The target is the ribosomal silencing factor RsfS from a Flavobacteriales bacterium.

Target sequence: MAKKLDETNILLENIINVIKNVKGKELISLDLRKIESAICKYFVICTGTSSTHVNSIESNLKKTIAKDLGEKPWHVEGNNIGEWVLMDYSDIIVHILQEKTRCFYKIEEFWGDAVLTNYKD

Starting minibinder sequence: MKRPRKSIMAQIAAQLISKAEEKGKDTSEFEKKFEELAKAIDDKDEEESFRIFLELYFEILEALR

Every structure and effect described here comes from computer prediction, not measurement.

Q: Trial 1 swaps the binder's tyrosine 57 to valine. This helix 3 residue lies against target Trp84, Tyr105 and Phe110. What happens to computed binding?

A: It goes up, and this design becomes the baseline, the best so far, on which further swaps are made. Val57 keeps only Tyr105, but binder Ile12 now reaches target Leu86, and the backbone of binder Leu54 hydrogen-bonds to Tyr105. A smaller side chain may let the helices settle better against this aromatic patch.

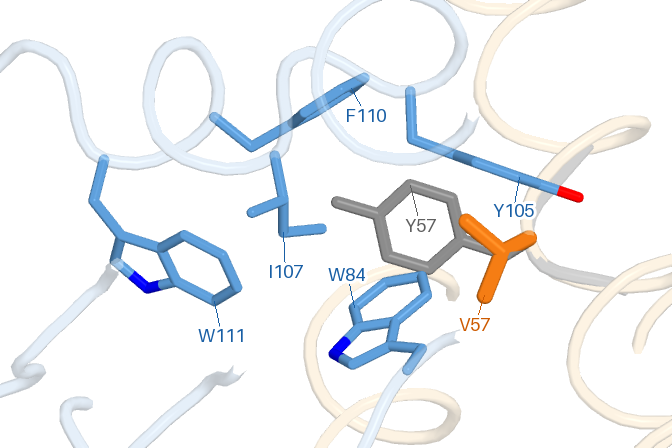
Tyrosine 57 to valine near target Trp84, Tyr105 and Phe110, with the old side chain gray, the new one orange and target residues blue. Throughout, dashed lines are the polar contacts of just the one model drawn; the text counts only contacts that most of the models share.

Q: Trial 2 changes lysine 19 to glutamine, glutamate 46 to tyrosine, phenylalanine 53 to valine and leucine 61 to phenylalanine. On the target, Lys19 hydrogen-bonds to the Phe110 backbone and touches Trp111, Glu46 hydrogen-bonds to Asn80, Phe53 meets Trp84, and Leu61 meets Tyr105 and Phe110. How does the complex respond?

A: The set is predicted to destabilize it greatly and is dropped. Gln19 only grazes its partners, Tyr46 and Val53 make no lasting contact, and Phe61 retains just Phe110. Losing hydrogen bonds and aromatic packing together probably explains this, though no single swap can be blamed.

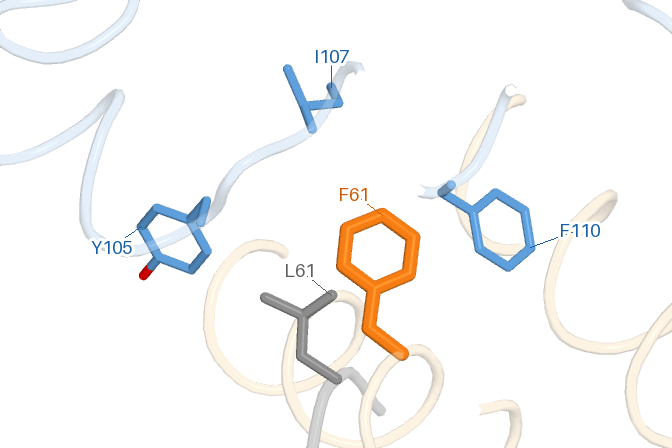
Leucine 61 to phenylalanine, with target Tyr105, Ile107 and Phe110.

Q: Trial 3 takes arginine 5 to valine, isoleucine 12 to asparagine, glutamine 15 to threonine and leucine 64 to tyrosine. The originals touch target Trp74, Leu86, Ile39 and Phe110 respectively, and Gln15 also hydrogen-bonds to the target's Ser37 backbone. What is the effect?

A: Computed binding goes down sharply, so the baseline stays. The variant cannot be placed reliably on the target, leaving its contacts unknown. Polar asparagine facing hydrophobic Leu86 is one possible cause among several.

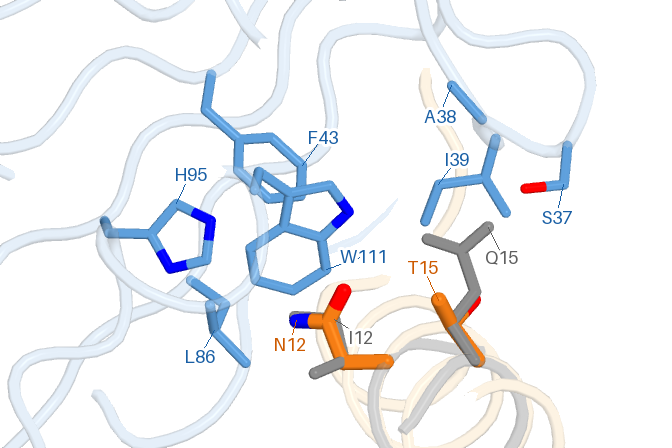
Isoleucine 12 to asparagine and glutamine 15 to threonine, overlaid on the earlier design's pose near target Ser37, Ile39 and Leu86.

Q: In trial 4, the swaps are serine 7 to lysine, isoleucine 12 to valine, leucine 16 to phenylalanine and glutamate 46 to glutamine. Ser7 and Glu46 hydrogen-bond to target Glu77 and Asn80, while Ile12 and Leu16 rest against target Leu86 and Phe110. Does predicted affinity move?

A: Hardly, and the swaps are not kept. Lys7 touches Glu77 without the hydrogen bond, Gln46 only brushes Asn80, and Val12 shifts to target His95. Phe16 spreads across target Trp84, Ile107 and Phe110, so added packing may offset the lost polar bonds.

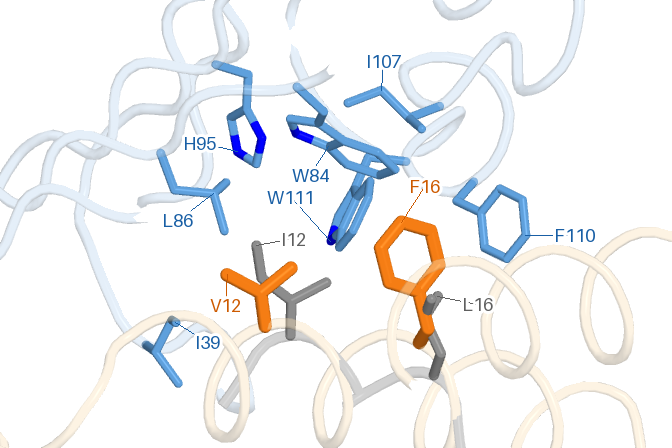
Leucine 16 to phenylalanine and isoleucine 12 to valine, with target Trp84, Leu86, His95 and Phe110.

Q: Trial 5 combines arginine 5 to tyrosine, isoleucine 12 to phenylalanine, phenylalanine 53 to methionine and phenylalanine 58 to tryptophan. The old side chains meet target Trp74, Leu86, Trp84 and Phe104, in that order. What follows?

A: The combination is expected to reduce affinity and is discarded. Met53 and Trp58 keep their partners, and Phe12 reaches target Phe43, Trp84, His95, Ile107 and Trp111. However, Tyr5 loses Trp74, and binder Gln15 loses its bond to target Ser37. Those losses may outweigh the wider hydrophobic contact.

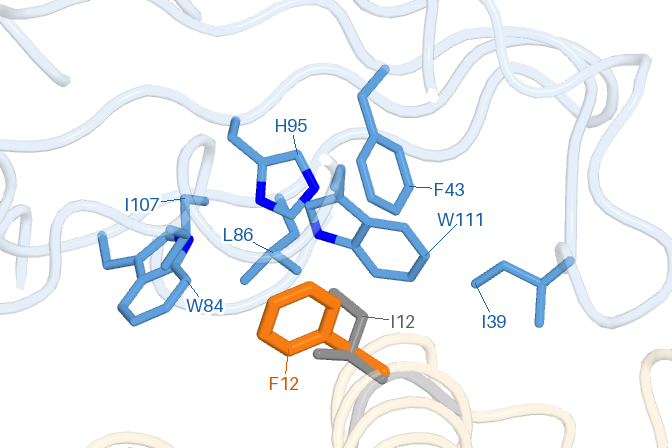
Isoleucine 12 to phenylalanine, among target Phe43, Trp84, His95, Ile107 and Trp111.

Q: Trial 6 makes one swap, arginine 5 to proline, where the binder's N-terminal loop lies against target Trp74. What is predicted?

A: Computed binding goes down, and arginine stays. Pro5 has no stable target contact. Arginine's long, positively charged side chain suits a tryptophan ring, whereas proline probably lacks the reach and also restricts the backbone.

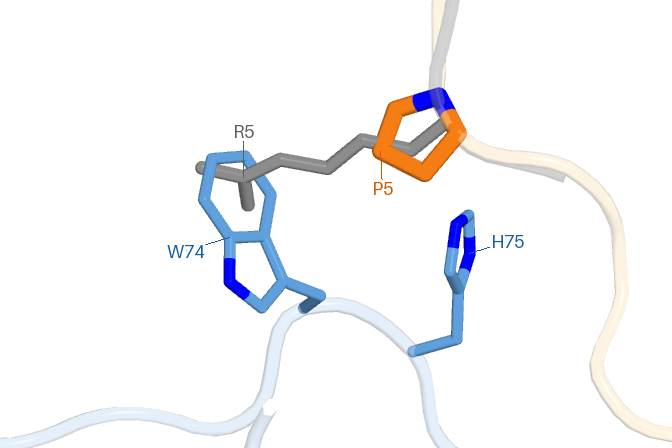
Arginine 5 to proline, beside target Trp74 and His75.

Q: Trial 7 swaps lysine 19 to isoleucine in helix 1. The lysine hydrogen-bonds to the target's Phe110 backbone and touches Trp111. How does the design fare?

A: Predicted affinity is essentially unchanged, and the baseline stands. Ile19 only skims both residues, while binder Gln15 gains a hydrogen bond to Trp111. The lysine's bond appears dispensable, or else is compensated.

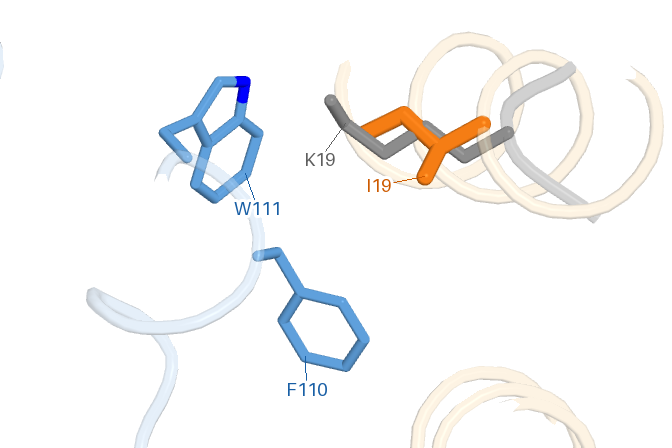
Lysine 19 to isoleucine, near target Phe110 and Trp111.

Q: Trial 8 tries leucine 61 to isoleucine, where helix 3 meets target Tyr105 and Phe110. What does the different branching do?

A: Computed binding holds level, so the swap is not adopted. Ile61 touches the same rings, as might be expected of an equally large hydrophobic side chain.

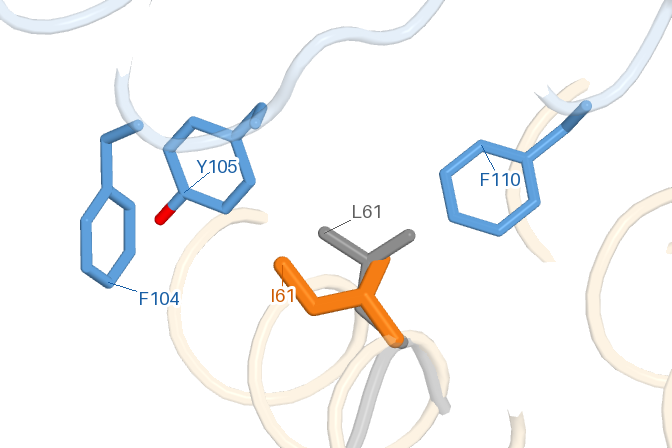
Leucine 61 to isoleucine, with target Phe104, Tyr105 and Phe110.

Q: Trial 9 changes glutamine 15 to asparagine, leucine 16 to phenylalanine, phenylalanine 58 to leucine and arginine 65 to lysine. Gln15 bonds to the target's Ser37 backbone and touches Ile39. Leu16 meets target Phe110, and Phe58 meets target Phe104, which Arg65 grazes. What results?

A: These swaps are predicted to destabilize the complex and are set aside. Asn15 and Leu58 preserve the old contacts and add target Trp111 and Tyr105 respectively, while Lys65 sits free. Phe16 now merely brushes Trp111, and binder Lys19 loses its hydrogen bond. Since Phe16 packed broadly in trial 4, its fit probably depends on its neighbors, perhaps the smaller Val12 present there.

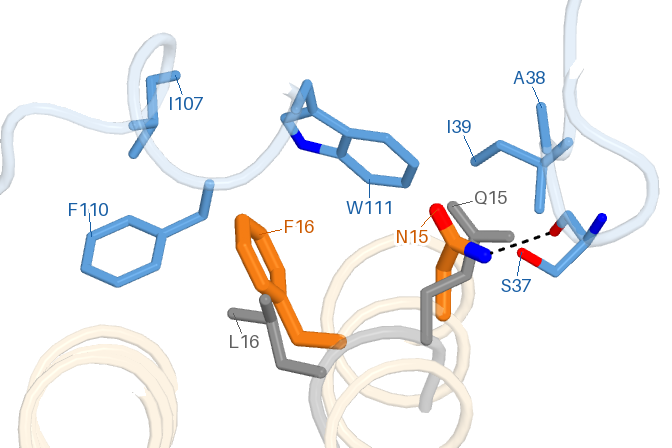
Glutamine 15 to asparagine and leucine 16 to phenylalanine, near target Ser37, Ile39, Phe110 and Trp111.

Q: Trial 10 swaps leucine 61 to threonine, again facing target Tyr105 and Phe110. What does a smaller, polar residue do here?

A: It leaves predicted affinity about the same and is not retained. Thr61 touches only Phe110, suggesting that this position's contact with Tyr105 contributes little.

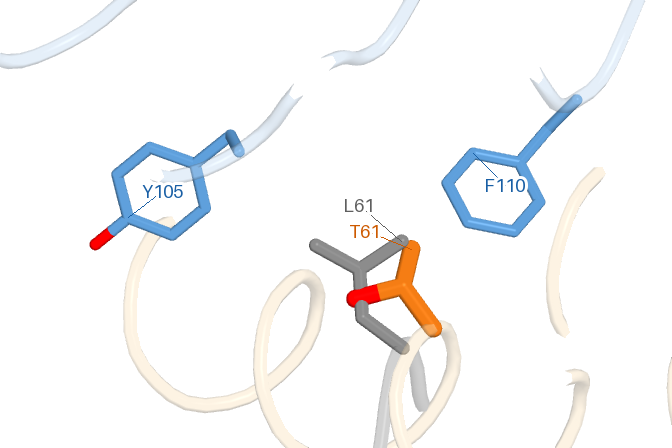
Leucine 61 to threonine, beside target Tyr105 and Phe110.

Q: Trial 11 brings arginine 3 to lysine, isoleucine 8 to threonine, leucine 16 to methionine and leucine 61 to serine. Arg3 has no consistent partner. Ile8 touches target Glu77, Leu86, Asp88 and Ile93, and its backbone bonds to Glu77. Leu16 meets target Phe110, and Leu61 both Phe110 and Tyr105. What is the outcome?

A: The set is expected to enhance affinity, and all four swaps enter the baseline. Thr8 keeps the backbone bond and most of the packing while adding a hydrogen bond to Asp88. Met16 reaches target Ile107, Phe110 and Trp111, whereas Lys3 and Ser61 make only glancing contact. Binder Lys2 gains target Trp74 and a salt bridge to Asp91, and binder Arg5 bonds to the target's Ile39 backbone. A hydroxyl beside an acid and a flexible chain among hydrophobic residues both plausibly help, but neither is tested alone.

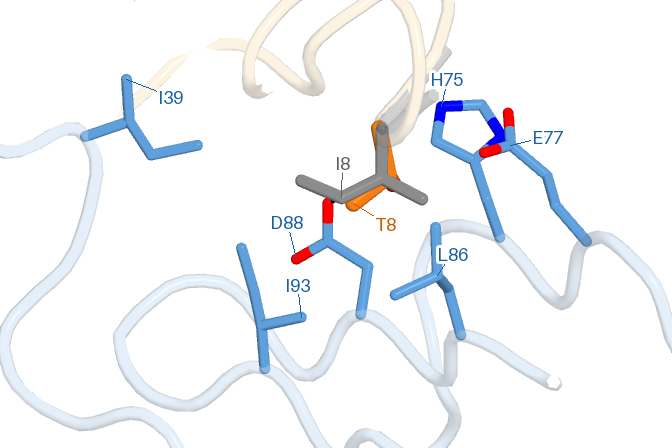
Isoleucine 8 to threonine, with target Glu77, Leu86, Asp88 and Ile93.

Q: Trial 12 takes arginine 5 to phenylalanine, lysine 6 to methionine, glutamate 47 to aspartate and leucine 54 to methionine. Arg5 now hydrogen-bonds to target Ile39, His75 and Ser90, lies against Trp74 and forms a salt bridge with Asp88. Lys6's backbone bonds to target His75, Glu47 grazes target Ile81, and Leu54 meets target Trp84 and Tyr105. How does computed binding respond?

A: It goes down, leaving the baseline in place. Both methionines preserve the old contacts and Asp47 stays peripheral, but Phe5 holds none of arginine's partners. Binder Lys2 also loses its salt bridge. Disruption of this loop's polar network is the likeliest cause, consistent with trial 6.

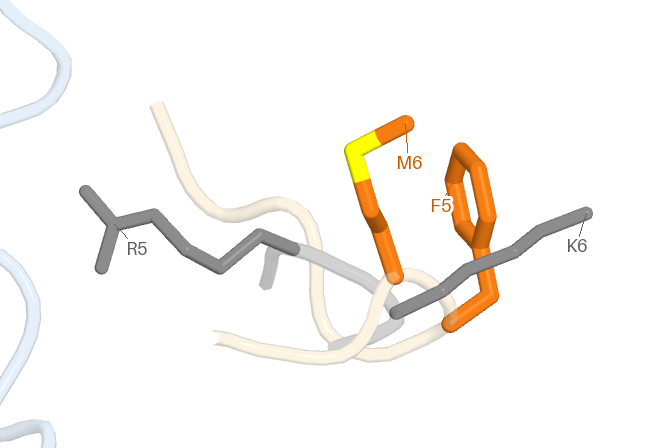
Arginine 5 to phenylalanine and lysine 6 to methionine, with the old binder overlaid on the new pose and no target residue close enough to draw.

Q: Trial 13 swaps phenylalanine 50 to methionine. This helix 3 ring covers target Gly78, Ile81, Glu83 and Trp84. What happens?

A: No real change in affinity is predicted, and phenylalanine remains. Met50 keeps Ile81 and Trp84, which may be the contacts that matter. Binder Lys2 loses target Trp74 and Asp91 without evident cost.

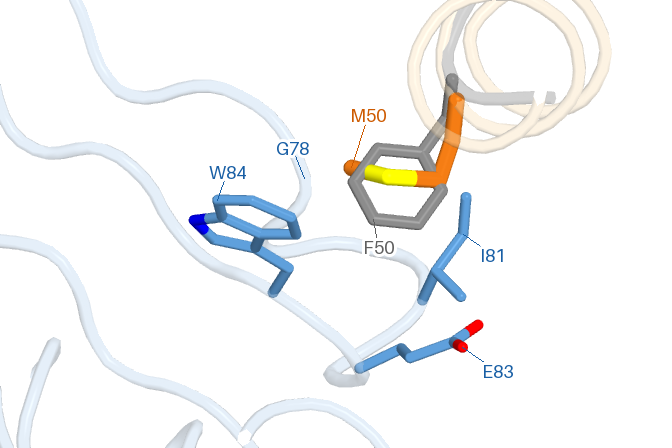
Phenylalanine 50 to methionine, with target Gly78, Ile81, Glu83 and Trp84.

Q: Trial 14 changes methionine 16 to glycine, leucine 54 to phenylalanine, phenylalanine 58 to tryptophan and arginine 65 to serine. On the target, Met16 touches Ile107, Phe110 and Trp111, Leu54 touches Trp84 and Tyr105, Phe58 touches Phe104 and Tyr105, and Arg65 sits near like-charged Lys106. What is the effect?

A: A large drop in affinity is expected, and the swaps are abandoned. Gly16 scarcely reaches Phe110, Phe54 trades Trp84 for Phe104, Trp58 trades Tyr105 for Lys106, and Ser65 sits free. Binder Lys6 also loses its backbone bond to target His75. Glycine probably leaves a cavity and weakens helix 1, while the larger rings may shift helix 3.

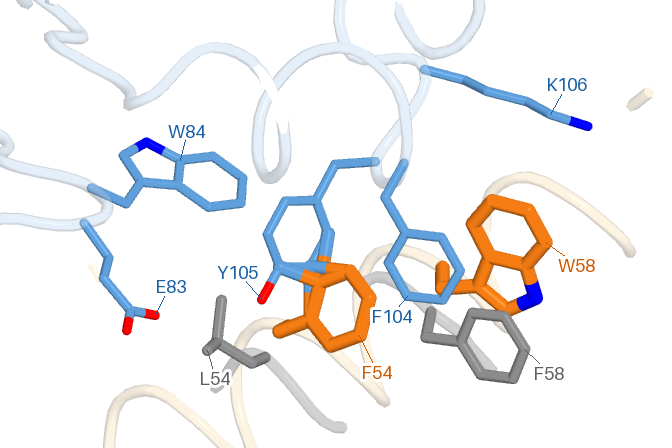
Leucine 54 to phenylalanine and phenylalanine 58 to tryptophan, near target Trp84, Phe104, Tyr105 and Lys106.

Q: Trial 15 swaps arginine 65 to lysine at the binder's C-terminus, close to the positive charge of target Lys106. Does it matter?

A: Computed binding stays about where it was, as does the baseline. Lys65 has no regular partner, so any repulsion it avoids was probably minor.

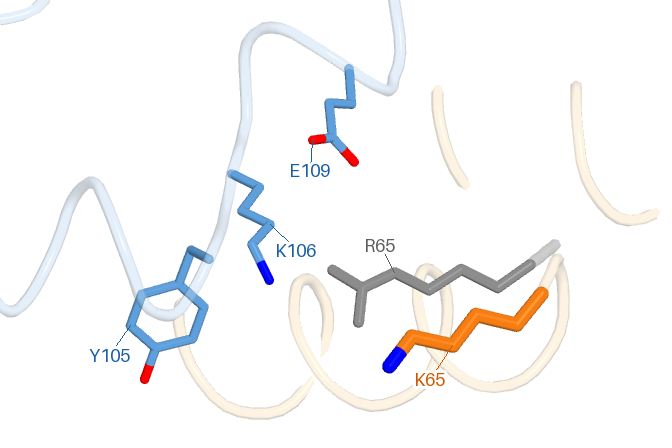
Arginine 65 to lysine, with target Tyr105, Lys106 and Glu109.

Q: Trial 16 tries lysine 2 to arginine. The lysine rests against target Trp74 and forms a salt bridge with Asp91. What is predicted?

A: The effect on affinity is negligible, and lysine is kept. Arg2 makes the same contacts, so either long, positive side chain seems to serve.

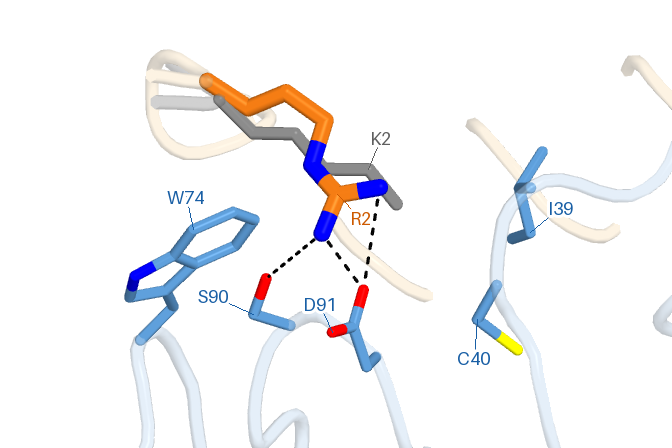
Lysine 2 to arginine, near target Trp74 and Asp91.

Q: Trial 17 swaps phenylalanine 34 to leucine, at a helix 2 position with no lasting target contact. How does the complex respond?

A: The swap is predicted to stabilize it and joins the baseline. Leu34 makes no steady contact either, although binder Ile60 now reaches target Phe110. Repacking within the binder may adjust helix 3, but the contacts alone do not establish the cause.

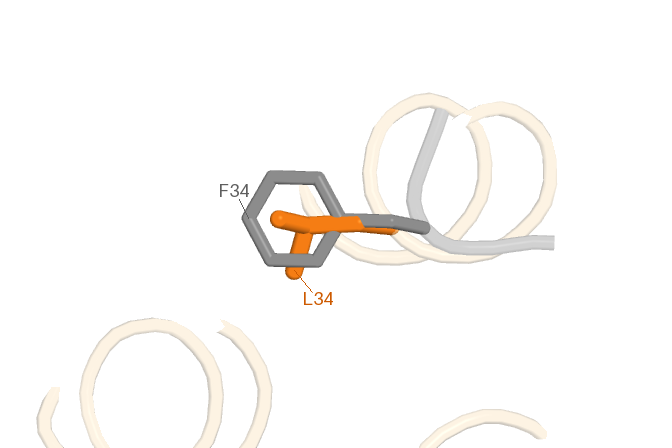
Phenylalanine 34 to leucine, with no target residue close enough to draw.

The best design overall comes from trial 17. It carries Lys3, Thr8, Met16, Leu34, Val57 and Ser61, and its computed binding is far above that of the start, with a confidently predicted interface.

Final sequence: MKKPRKSTMAQIAAQMISKAEEKGKDTSEFEKKLEELAKAIDDKDEEESFRIFLELVFEISEALR

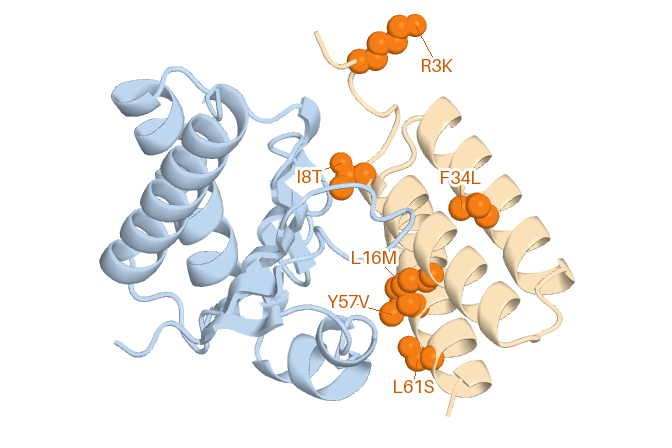
The whole final complex, with the target pale blue, the binder pale orange and side chains that differ from the start as orange spheres.

The predictions favor a binder that engages two kinds of surface. Along the target's polar stretch from Trp74 to Glu77, and at nearby Asp88 and Asp91, they favor arginine at binder position 5, backbone hydrogen bonds from positions 6, 8 and 9, and probably threonine at 8. Lysine and arginine do equally well at 2.

Across target Trp84, Leu86, Phe104, Tyr105, Phe110 and Trp111, they favor fitted hydrophobic side chains: isoleucine at binder position 12, methionine at 16, phenylalanine at 53 and 58, leucine at 54, and valine over tyrosine at 57. Several of these preferences rest on combined swaps. Position 50 accepts phenylalanine or methionine, positions 19, 61 and 65 tolerate the single swaps tried, and leucine is preferred at 34, away from the interface.

The predictions argue most consistently against replacing Arg5. Asparagine at 12, glycine at 16 and larger rings at 54 and 58 also warrant caution, though each appears only alongside other swaps.